Our target was a beta-soluble NSF attachment protein-like sequence from the bony vertebrates, possibly a single domain of the protein. Its site lay mainly on helices, with loops at the edges, and our binder was a nanobody.

The target sequence: EDACEIYARAANMFKMAKNWSAAGNAFCQAARLHMQLQNKLDSATSFVDAGNAFKKADPQEAINCLNQAIDIYTDMVSLQPRSGAGMSPQP

The starting nanobody: QVQLVESGGGLVQAGGSLRLSCAASGRTFSINALGWFRQAPGKEREIVGAIKWVTSRTYYADSVRGRVTISRDYAQNTVYLQMNSLKPEDTAVYYCAATERLIILGPSSAGDFSYWGQGTQVTVSS

This is the structural model for those sequences.
């Protein structure tokens, strides 16, 4: 909990200093800790913030972060029983 | 860039159990999914199972029929493969693999995964 706030404050400080990579990394750490605490929505929000921070500095990392948020949101609204098998093909 | 290191392989008697570990390092925030694959001599590498890194949802191949469990320790960047009721046909080199691409868990080929560990040998004697 305290670590989540520390990482969020650090991320905002890096944003103010325009160090976008450091801001993105700090948001990723916050997202990781939120997930460890089972705070799925806060974790997804932190991954979105990380993606936004990475956008121009590291576009591929921005995409990766947004994909993590997508996975979390998708998991939260799943209407199918949890299983070890996926049936949808990947393009 | 992500590095993966497997450990825990070895010689075990049929009916026994073994737990493999895969330690991830580098930009581990980027990992979407990790998989366990195995390759026996003269055979193609086949998936054993996979786990979504953030959500921990899992997939298991039919060939391991309730004998394996994949779990992860998100804090330690480690994924585990617990294997029970081992049979001589489980003898293989076991590989940990990871991908940053968004995938849907299921019957996956090795080509869906971008990062690979060195492999760890599991030998099941009768």
């Amino acid at each position: 909990e305290d670590a989540c706030e520390i990482y969020a404050r650090a991320a905002n400080m890096f944003k103010m200093a325009k160090n976008w990579s450091a801001a993105g990394n700090a948001f990723c750490q916050a997202a990781r800790l939120h997930m460890q605490l089972q705070n799925k929505l806060d974790s997804a929000t932190s991954f979105v913030d990380a993606g936004n921070a990475f956008k121009k500095a590291d576009p591929q990392e921005a995409i990766n972060c947004l994909n993590q948020a997508i996975d979390i949101y998708t998991d939260m609204v799943s209407l199918q029983p949890r299983s070890g098998a996926g049936m949808s093909p990947q393009p | 860039q992500v590095q993966l290191v497997e450990s825990g392989g070895g010689l075990v008697q049929a009916g026994g159990s073994l737990r493999l570990s895969c330690a991830a390092s580098g930009r581990t925030f980027s990992i979407n999914a990790l998989g366990w694959f195995r390759q026996a001599p003269g055979k193609e590498r086949e998936i054993v199972g996979a786990i979504k890194w953030v959500t921990s949802r899992t997939y298991y191949a039919d060939s391991v029929r309730g004998r394996v469990t994949i779990s992860r320790d998100y804090a330690q960047n480690t994924v585990y493969l617990q294997m029970n009721s081992l049979k001589p046909e489980d003898t293989a080199v076991y590989y940990c693999a990871a991908t940053e691409r968004l995938i849907i868990l299921g019957p996956s080929s090795a080509g869906d995964f971008s990062y690979w560990g060195q492999g760890t040998q599991v030998t099941v004697s009768s």

All structures and outcomes here are computed predictions, plausible but never verified by measurement. Numbering runs sequentially along each chain, without an antibody scheme.

At the start, the binder's CDR1 lay along target C28, Q29, E61, N64, Q68 and D71. CDR2 covered a hydrophobic patch of target M35, F47 and I72 and formed salt bridges with D71 and D75. CDR3 reached target N67, and the framework met R32. This design was our first lead. Throughout, mutated residues belong to the binder, and the residues they touch belong to the target.

We began with V54->G, T58->S and I103->G. V54 packed against M35, F47, Q68 and I72, while the other two had no steady contact. When this variant was modeled, the complex was greatly destabilized, and no reliable pose emerged. Stripping the side chain from the hydrophobic patch was a plausible cause, though the new glycines could also have loosened their loops.

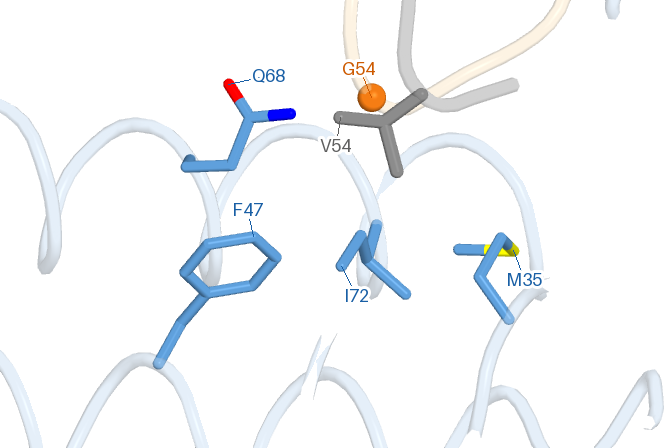
V54->G beside target M35, F47, Q68 and I72, with the old side chain in gray, the new residue in orange and the target in blue. These views use one predicted model apiece and draw its polar contacts as dashes; the text follows the consensus of the predictions, so the two can differ.

Next came E100->N, L102->F and I104->T in CDR3. E100 grazed N64, L102 rested on N67, and I104 had no steady partner. Of the two designs, the better predicted binder was the variant. F102 extended its packing to D71, while the other positions gained nothing. The broader ring may have helped, as may removing a negative charge near an acidic surface. All three mutations were carried forward.

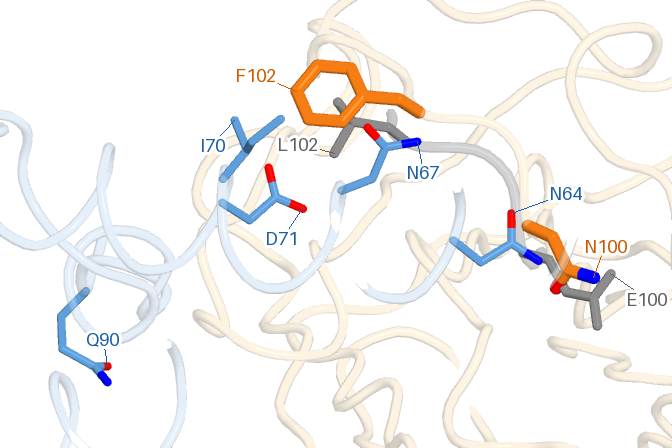
L102->F and E100->N near target N64, N67 and D71.

S56->G changed a CDR2 residue with no steady target contact. Predicted binding resembled that of the current lead. Glycine found no partner either, suggesting that the serine side chain contributed little. The lead was unchanged.

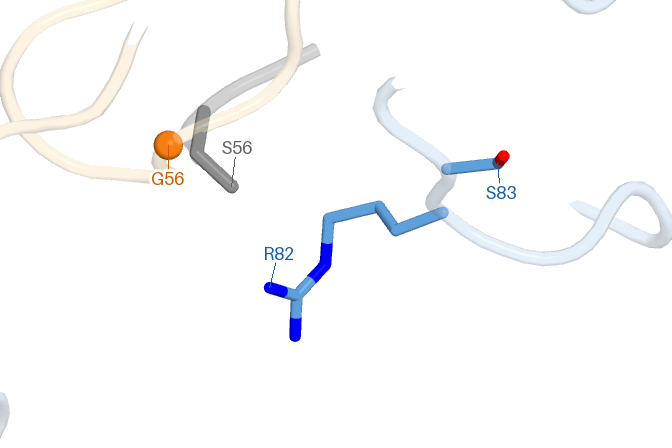
S56->G near target R82 and S83.

We then evaluated N32->Y, replacing an asparagine that hydrogen-bonded to D71. This variant was predicted to bind more weakly than the current lead. It had no dependable pose, so the larger ring may have been hard to accommodate among these particular neighbors.

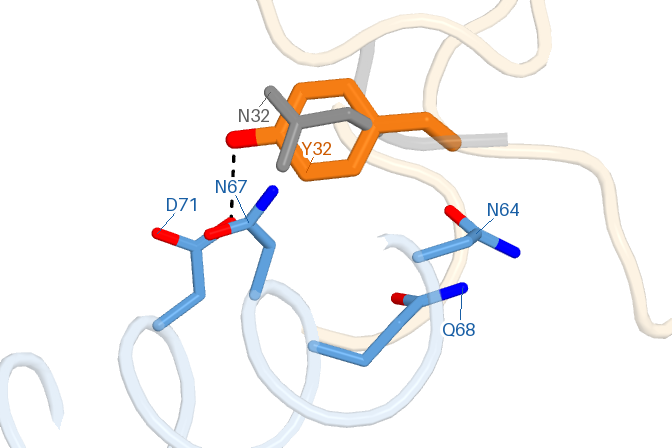
N32->Y facing target N64, N67, Q68 and D71.

The next variant combined I31->L, R57->Y and N100->T. I31 bonded to Q68 through its backbone, R57 formed a salt bridge with D75 while sitting near the like-charged R82, and N100 brushed N64. Together the mutations hurt predicted binding. L31 and T100 kept the old contacts, but Y57 lay against Q80 instead. The lost charge pair may have contributed, though it was not tested alone.

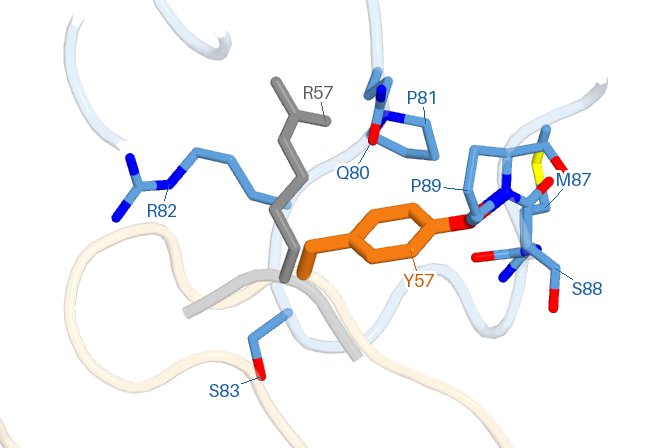
R57->Y near target Q80, P81 and R82.

Then came S30->F, N32->S and N100->D. S30 lightly touched E61, N64 and Q68, N32 bonded to D71, and N100 skimmed N64. With these mutations, the binder appeared in the model to bind far less tightly, and it could not be placed with confidence. Crowding at 30, shorter reach at 32 and added negative charge were all possible causes.

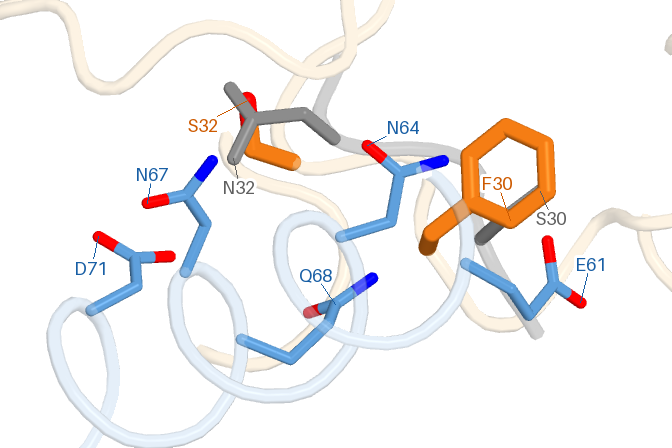
S30->F and N32->S facing target E61, N64, Q68 and D71.

F29->Y, S30->K and S56->Q followed. F29 packed against C28 and made a backbone hydrogen bond to Q68, S30 had only glancing contacts, and S56 had no steady ones. When this variant was modeled, the complex was destabilized. Without a trustworthy pose, the contacts could not say which mutation was responsible.

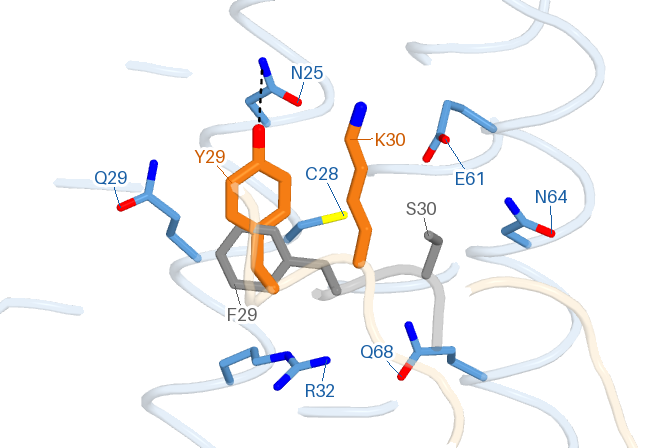
F29->Y and S30->K near target C28, E61, N64 and Q68.

We turned to S30->L, R57->Q and F102->L. S30 sat lightly by E61 and N64, R57 paired with D75, and F102 lay on N67 and D71. Of the two designs, the current lead was the better predicted binder. The pose shifted, with L30 packing on E61 and N64, and binder K52 on D71. However, Q57 hardly reached D75, L102 lost D71, and binder F29 lost its backbone bond to Q68. The added packing apparently did not cover those losses.

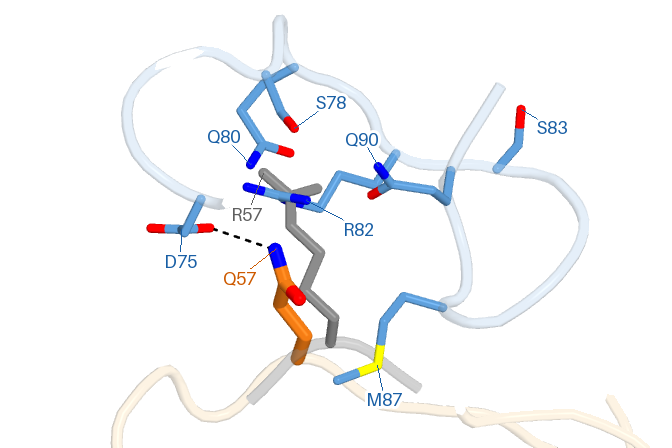
R57->Q near target D75, S78 and R82.

V54->Q, on its own, replaced a valine that in the current lead packed against Q68 and I72. Predicted binding trailed that of the lead, and the pose was uncertain. Perhaps, with the surrounding loops as they stood, a longer polar side chain could not settle against this partly hydrophobic patch.

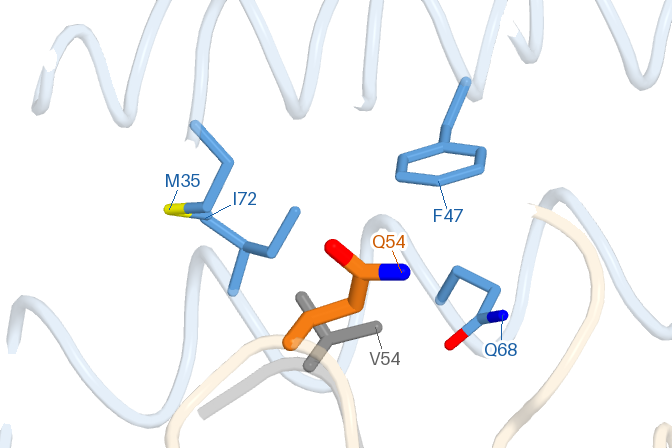
V54->Q beside target M35, F47, Q68 and I72.

We next evaluated F29->N, V54->I and F102->I, whose old side chains touched C28, Q68 and I72, and N67 and D71, respectively. This variant was predicted to bind more weakly than the current lead. N29 hydrogen-bonded to N25 and Q29 but lost the backbone bond to Q68. I54 packed on M35, F47 and I72, and I102 kept both partners. At target R32, binder T28 gained a backbone bond while binder Y74 lost its packing. These trades left the cause unclear.

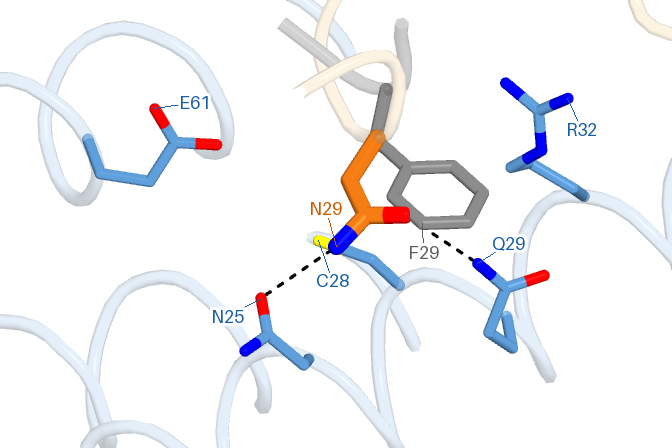
F29->N among target N25, C28 and Q29.

Another variant carried F29->Y, I51->N and V54->T. F29 met C28 and Q68, I51 had no steady target contact, and V54 met Q68 and I72. The combination hurt predicted binding. Y29 bonded to N25 but gave up the backbone bond to Q68, while T54 bonded to Q68 and packed on M35 and I72. Position 51 usually faces a nanobody's core, so a polar residue there may have unsettled CDR2.

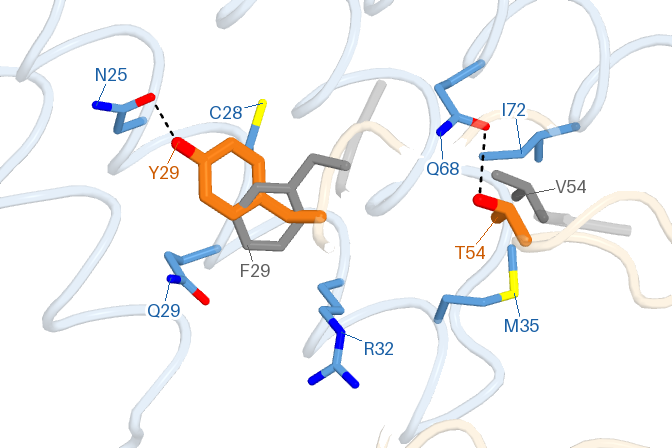
F29->Y and V54->T near target N25, C28, M35, Q68 and I72.

Then we tried F29->R, S56->E and F102->W. F29 lay against C28, S56 was free of the target, and F102 covered N67 and D71. With these mutations, the modeled binder appeared to bind less tightly. R29 bonded to N25 but left C28, and W102 added a hydrogen bond to D71. Elsewhere, binder I31 lost its backbone bond to Q68, and binder N77 its bond to R32. New polar contacts seemed a poor exchange for the existing ones.

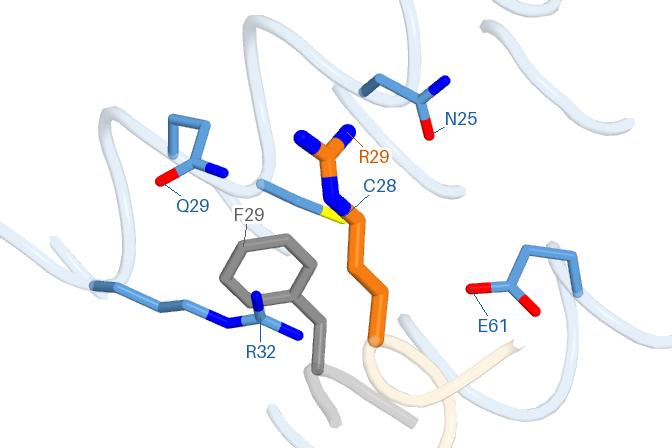
F29->R near target N25, C28 and Q29.

The following variant joined N32->Y, V54->Q and S56->G. N32 bonded to D71, V54 packed on Q68 and I72, and S56 had no steady partner. When they were modeled together, the complex was stabilized, and all three were carried forward. Y32 kept a hydrogen bond to D71 while packing along N67, Q68 and D71. Q54 packed on F47, Q68 and I72 and hydrogen-bonded to Q68. Binder S30 gained a backbone bond to N64, although F102 lost D71.

Alone in the same lead, two of these mutations had hurt predicted binding and the third had been neutral, so their effects depended on one another. Perhaps Y32 and Q54 fitted around target Q68 jointly, with glycine letting the loop adjust.

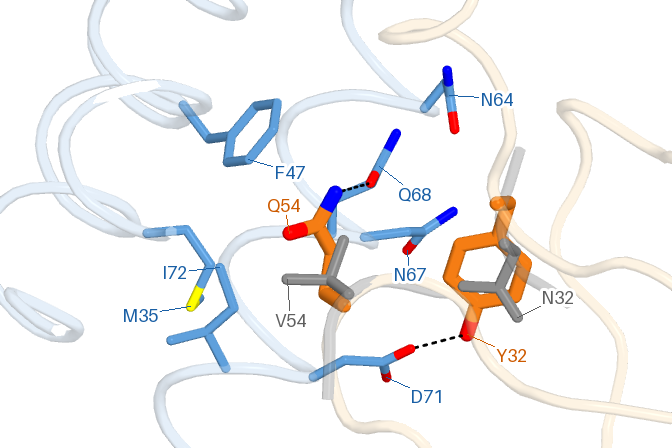
V54->Q and N32->Y near target F47, N67, Q68, D71 and I72.

L34->M altered a CDR1 residue with no steady target contact. Of the two designs, the better predicted binder was the variant, which became the current lead. M34 did not engage the target either, but binder R27 traded a hydrogen bond with N25 for a salt bridge with D58. Position 34 normally points inward, so methionine may have reseated the loop from beneath.

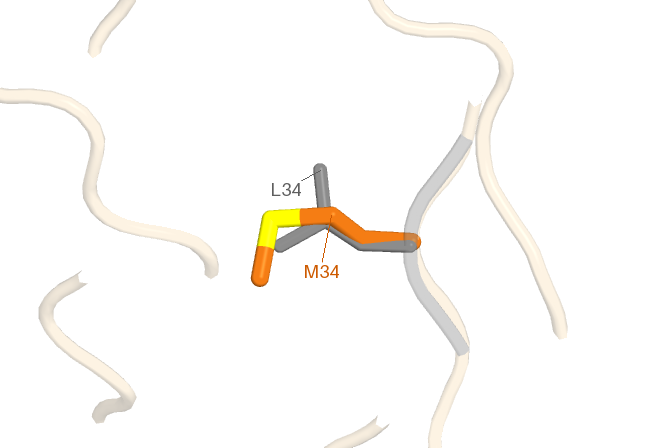
L34->M, with no target residue close enough to be drawn.

Next were S30->A, Y32->M and R57->I. S30 bonded to E61 and N64, Y32 engaged N67, Q68 and D71, and R57 bonded to D75 and S78, still near R82. Predicted binding resembled that of the current lead, which we kept. A30 made backbone bonds to N64 and Q68, M32 packed on N67 and Q68, and I57 only grazed D75. Binder R27 lost D58, but binder N100 gained a backbone bond to N64, and F102 reached I70. These gains, and perhaps relief from R82's repulsion, may have offset the lost polar contacts.

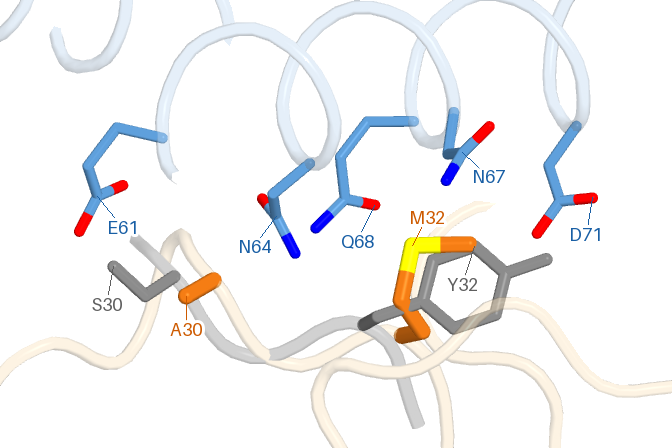
Y32->M and S30->A facing target E61, N64, N67, Q68 and D71.

We evaluated R27->N, F29->E and R57->D. R27 formed salt bridges with D58 and E61, F29 packed on N25 and C28, and R57 paired with D75. This variant was predicted to bind far more weakly than the current lead, with no credible pose. Removing two positive charges and adding two negative ones probably set the binder against the site's acidic residues.

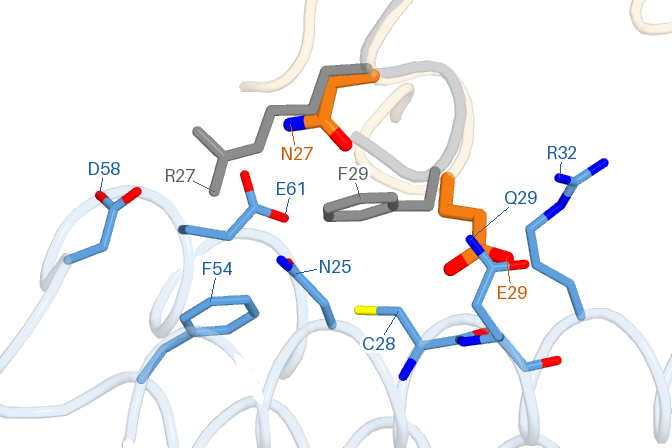
F29->E and R27->N, laid onto the earlier design's pose, near target N25, C28, D58 and E61.

Then came I31->Y, Y32->H and F102->Q. I31's backbone bonded to Q68, Y32 spanned N67, Q68 and D71, and F102 rested on N67. The combination badly hurt predicted binding. Y31 and Q102 kept their contacts, and H32 still bonded to D71, but the packing at 32 disappeared. Binder R27 swapped D58 for N25, and S30 lost its backbone bond to N64. A hydrogen bond at 32 seemed insufficient to hold CDR1 in place.

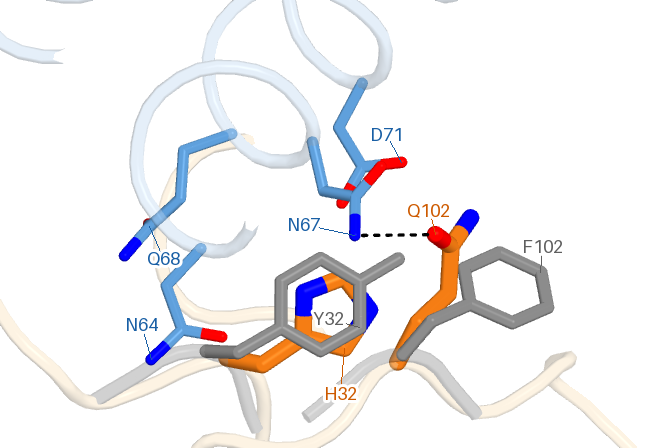
Y32->H and F102->Q near target N67, Q68 and D71.

We also tried Y32->F, T55->I and G56->R. Y32 hydrogen-bonded to D71, T55 packed on D71 and D75 with a backbone bond to R82, and G56 brushed R82. With these mutations, the modeled binder appeared to bind much less tightly. F32 kept its packing without the hydrogen bond, I55 reached I72 but lost R82, and R56 found no partner. Bonds from binder R27 to D58, S30 to E61 and Q54 to Q68 also vanished. Since methionine at 32 had been tolerated, the missing hydroxyl was probably not the whole story, and the CDR2 mutations may have shared the blame.

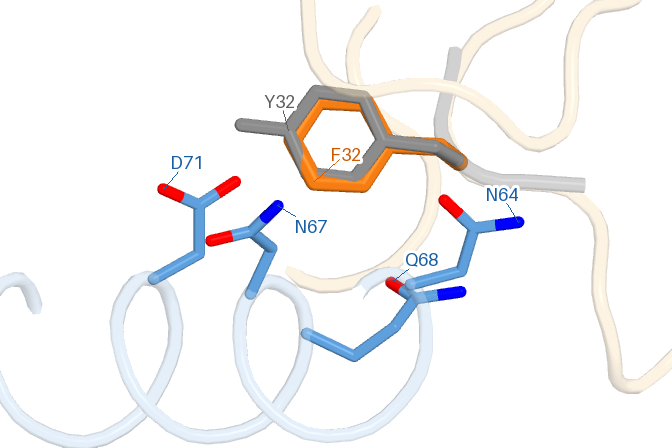
Y32->F facing target N67, Q68 and D71.

Y32->V, by itself, replaced the ring that packed along N67, Q68 and D71 and bonded to D71. When it was modeled, the complex was strongly destabilized. V32 scarcely reached Q68 and D71, while binder R27 lost D58, F29 lost N25, and S30 lost its bond to E61. The tyrosine therefore seemed to brace the whole loop, which a short, branched side chain could not do.

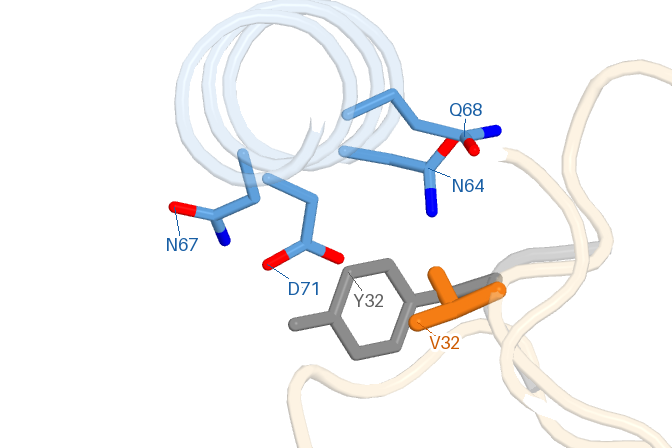
Y32->V facing target N67, Q68 and D71.

The best design overall was the lead that emerged with L34->M, carrying also N32->Y, V54->Q, S56->G, E100->N, L102->F and I104->T. It was predicted to bind far better than the start, with moderate confidence in its interface.

Its sequence: QVQLVESGGGLVQAGGSLRLSCAASGRTFSIYAMGWFRQAPGKEREIVGAIKWQTGRTYYADSVRGRVTISRDYAQNTVYLQMNSLKPEDTAVYYCAATNRFITLGPSSAGDFSYWGQGTQVTVSS

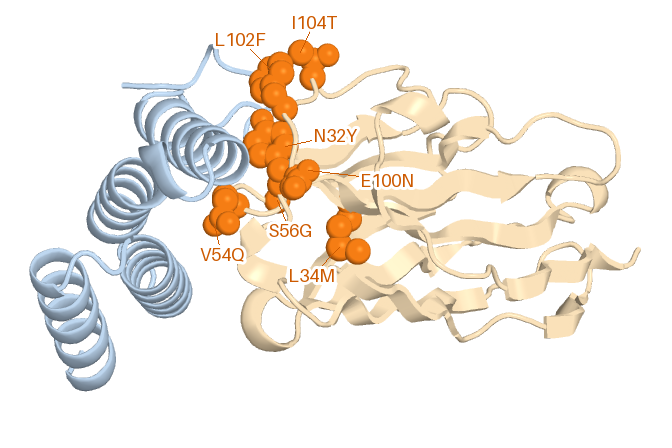
The whole final complex, with the target in pale blue, the binder in pale orange and side chains that differ from the start as orange spheres.

So what did this target want? The predictions favored a binder centered on target N67, Q68 and D71. Binder position 32 called for a side chain long enough to pack there, with tyrosine adding a hydrogen bond. Glutamine at 54 could both pack on target F47 and I72 and bond to Q68, but it was favored only alongside Y32 and G56. Methionine at 34 appeared to help indirectly.

Around that center, the favored design kept binder F29 on target C28, a small residue at 30, and backbone bonds from CDR1 to target N64 and Q68. Binder T55 and F102 supplied further packing, while framework Y74 and N77 held target R32. Positive side chains suited the acidic residues, with binder R27 meeting D58 and E61, K52 meeting D71, and R57 meeting D75, although that last pair could be given up in one combination.

The predictions argued against shortening the side chain at 32 and, less cleanly because mutations came together, against glycine at 54, bulk at 30, polar replacements at 29 and acidic residues facing the site. They also favored judging neighboring mutations together, since those that were unhelpful separately could be helpful in combination.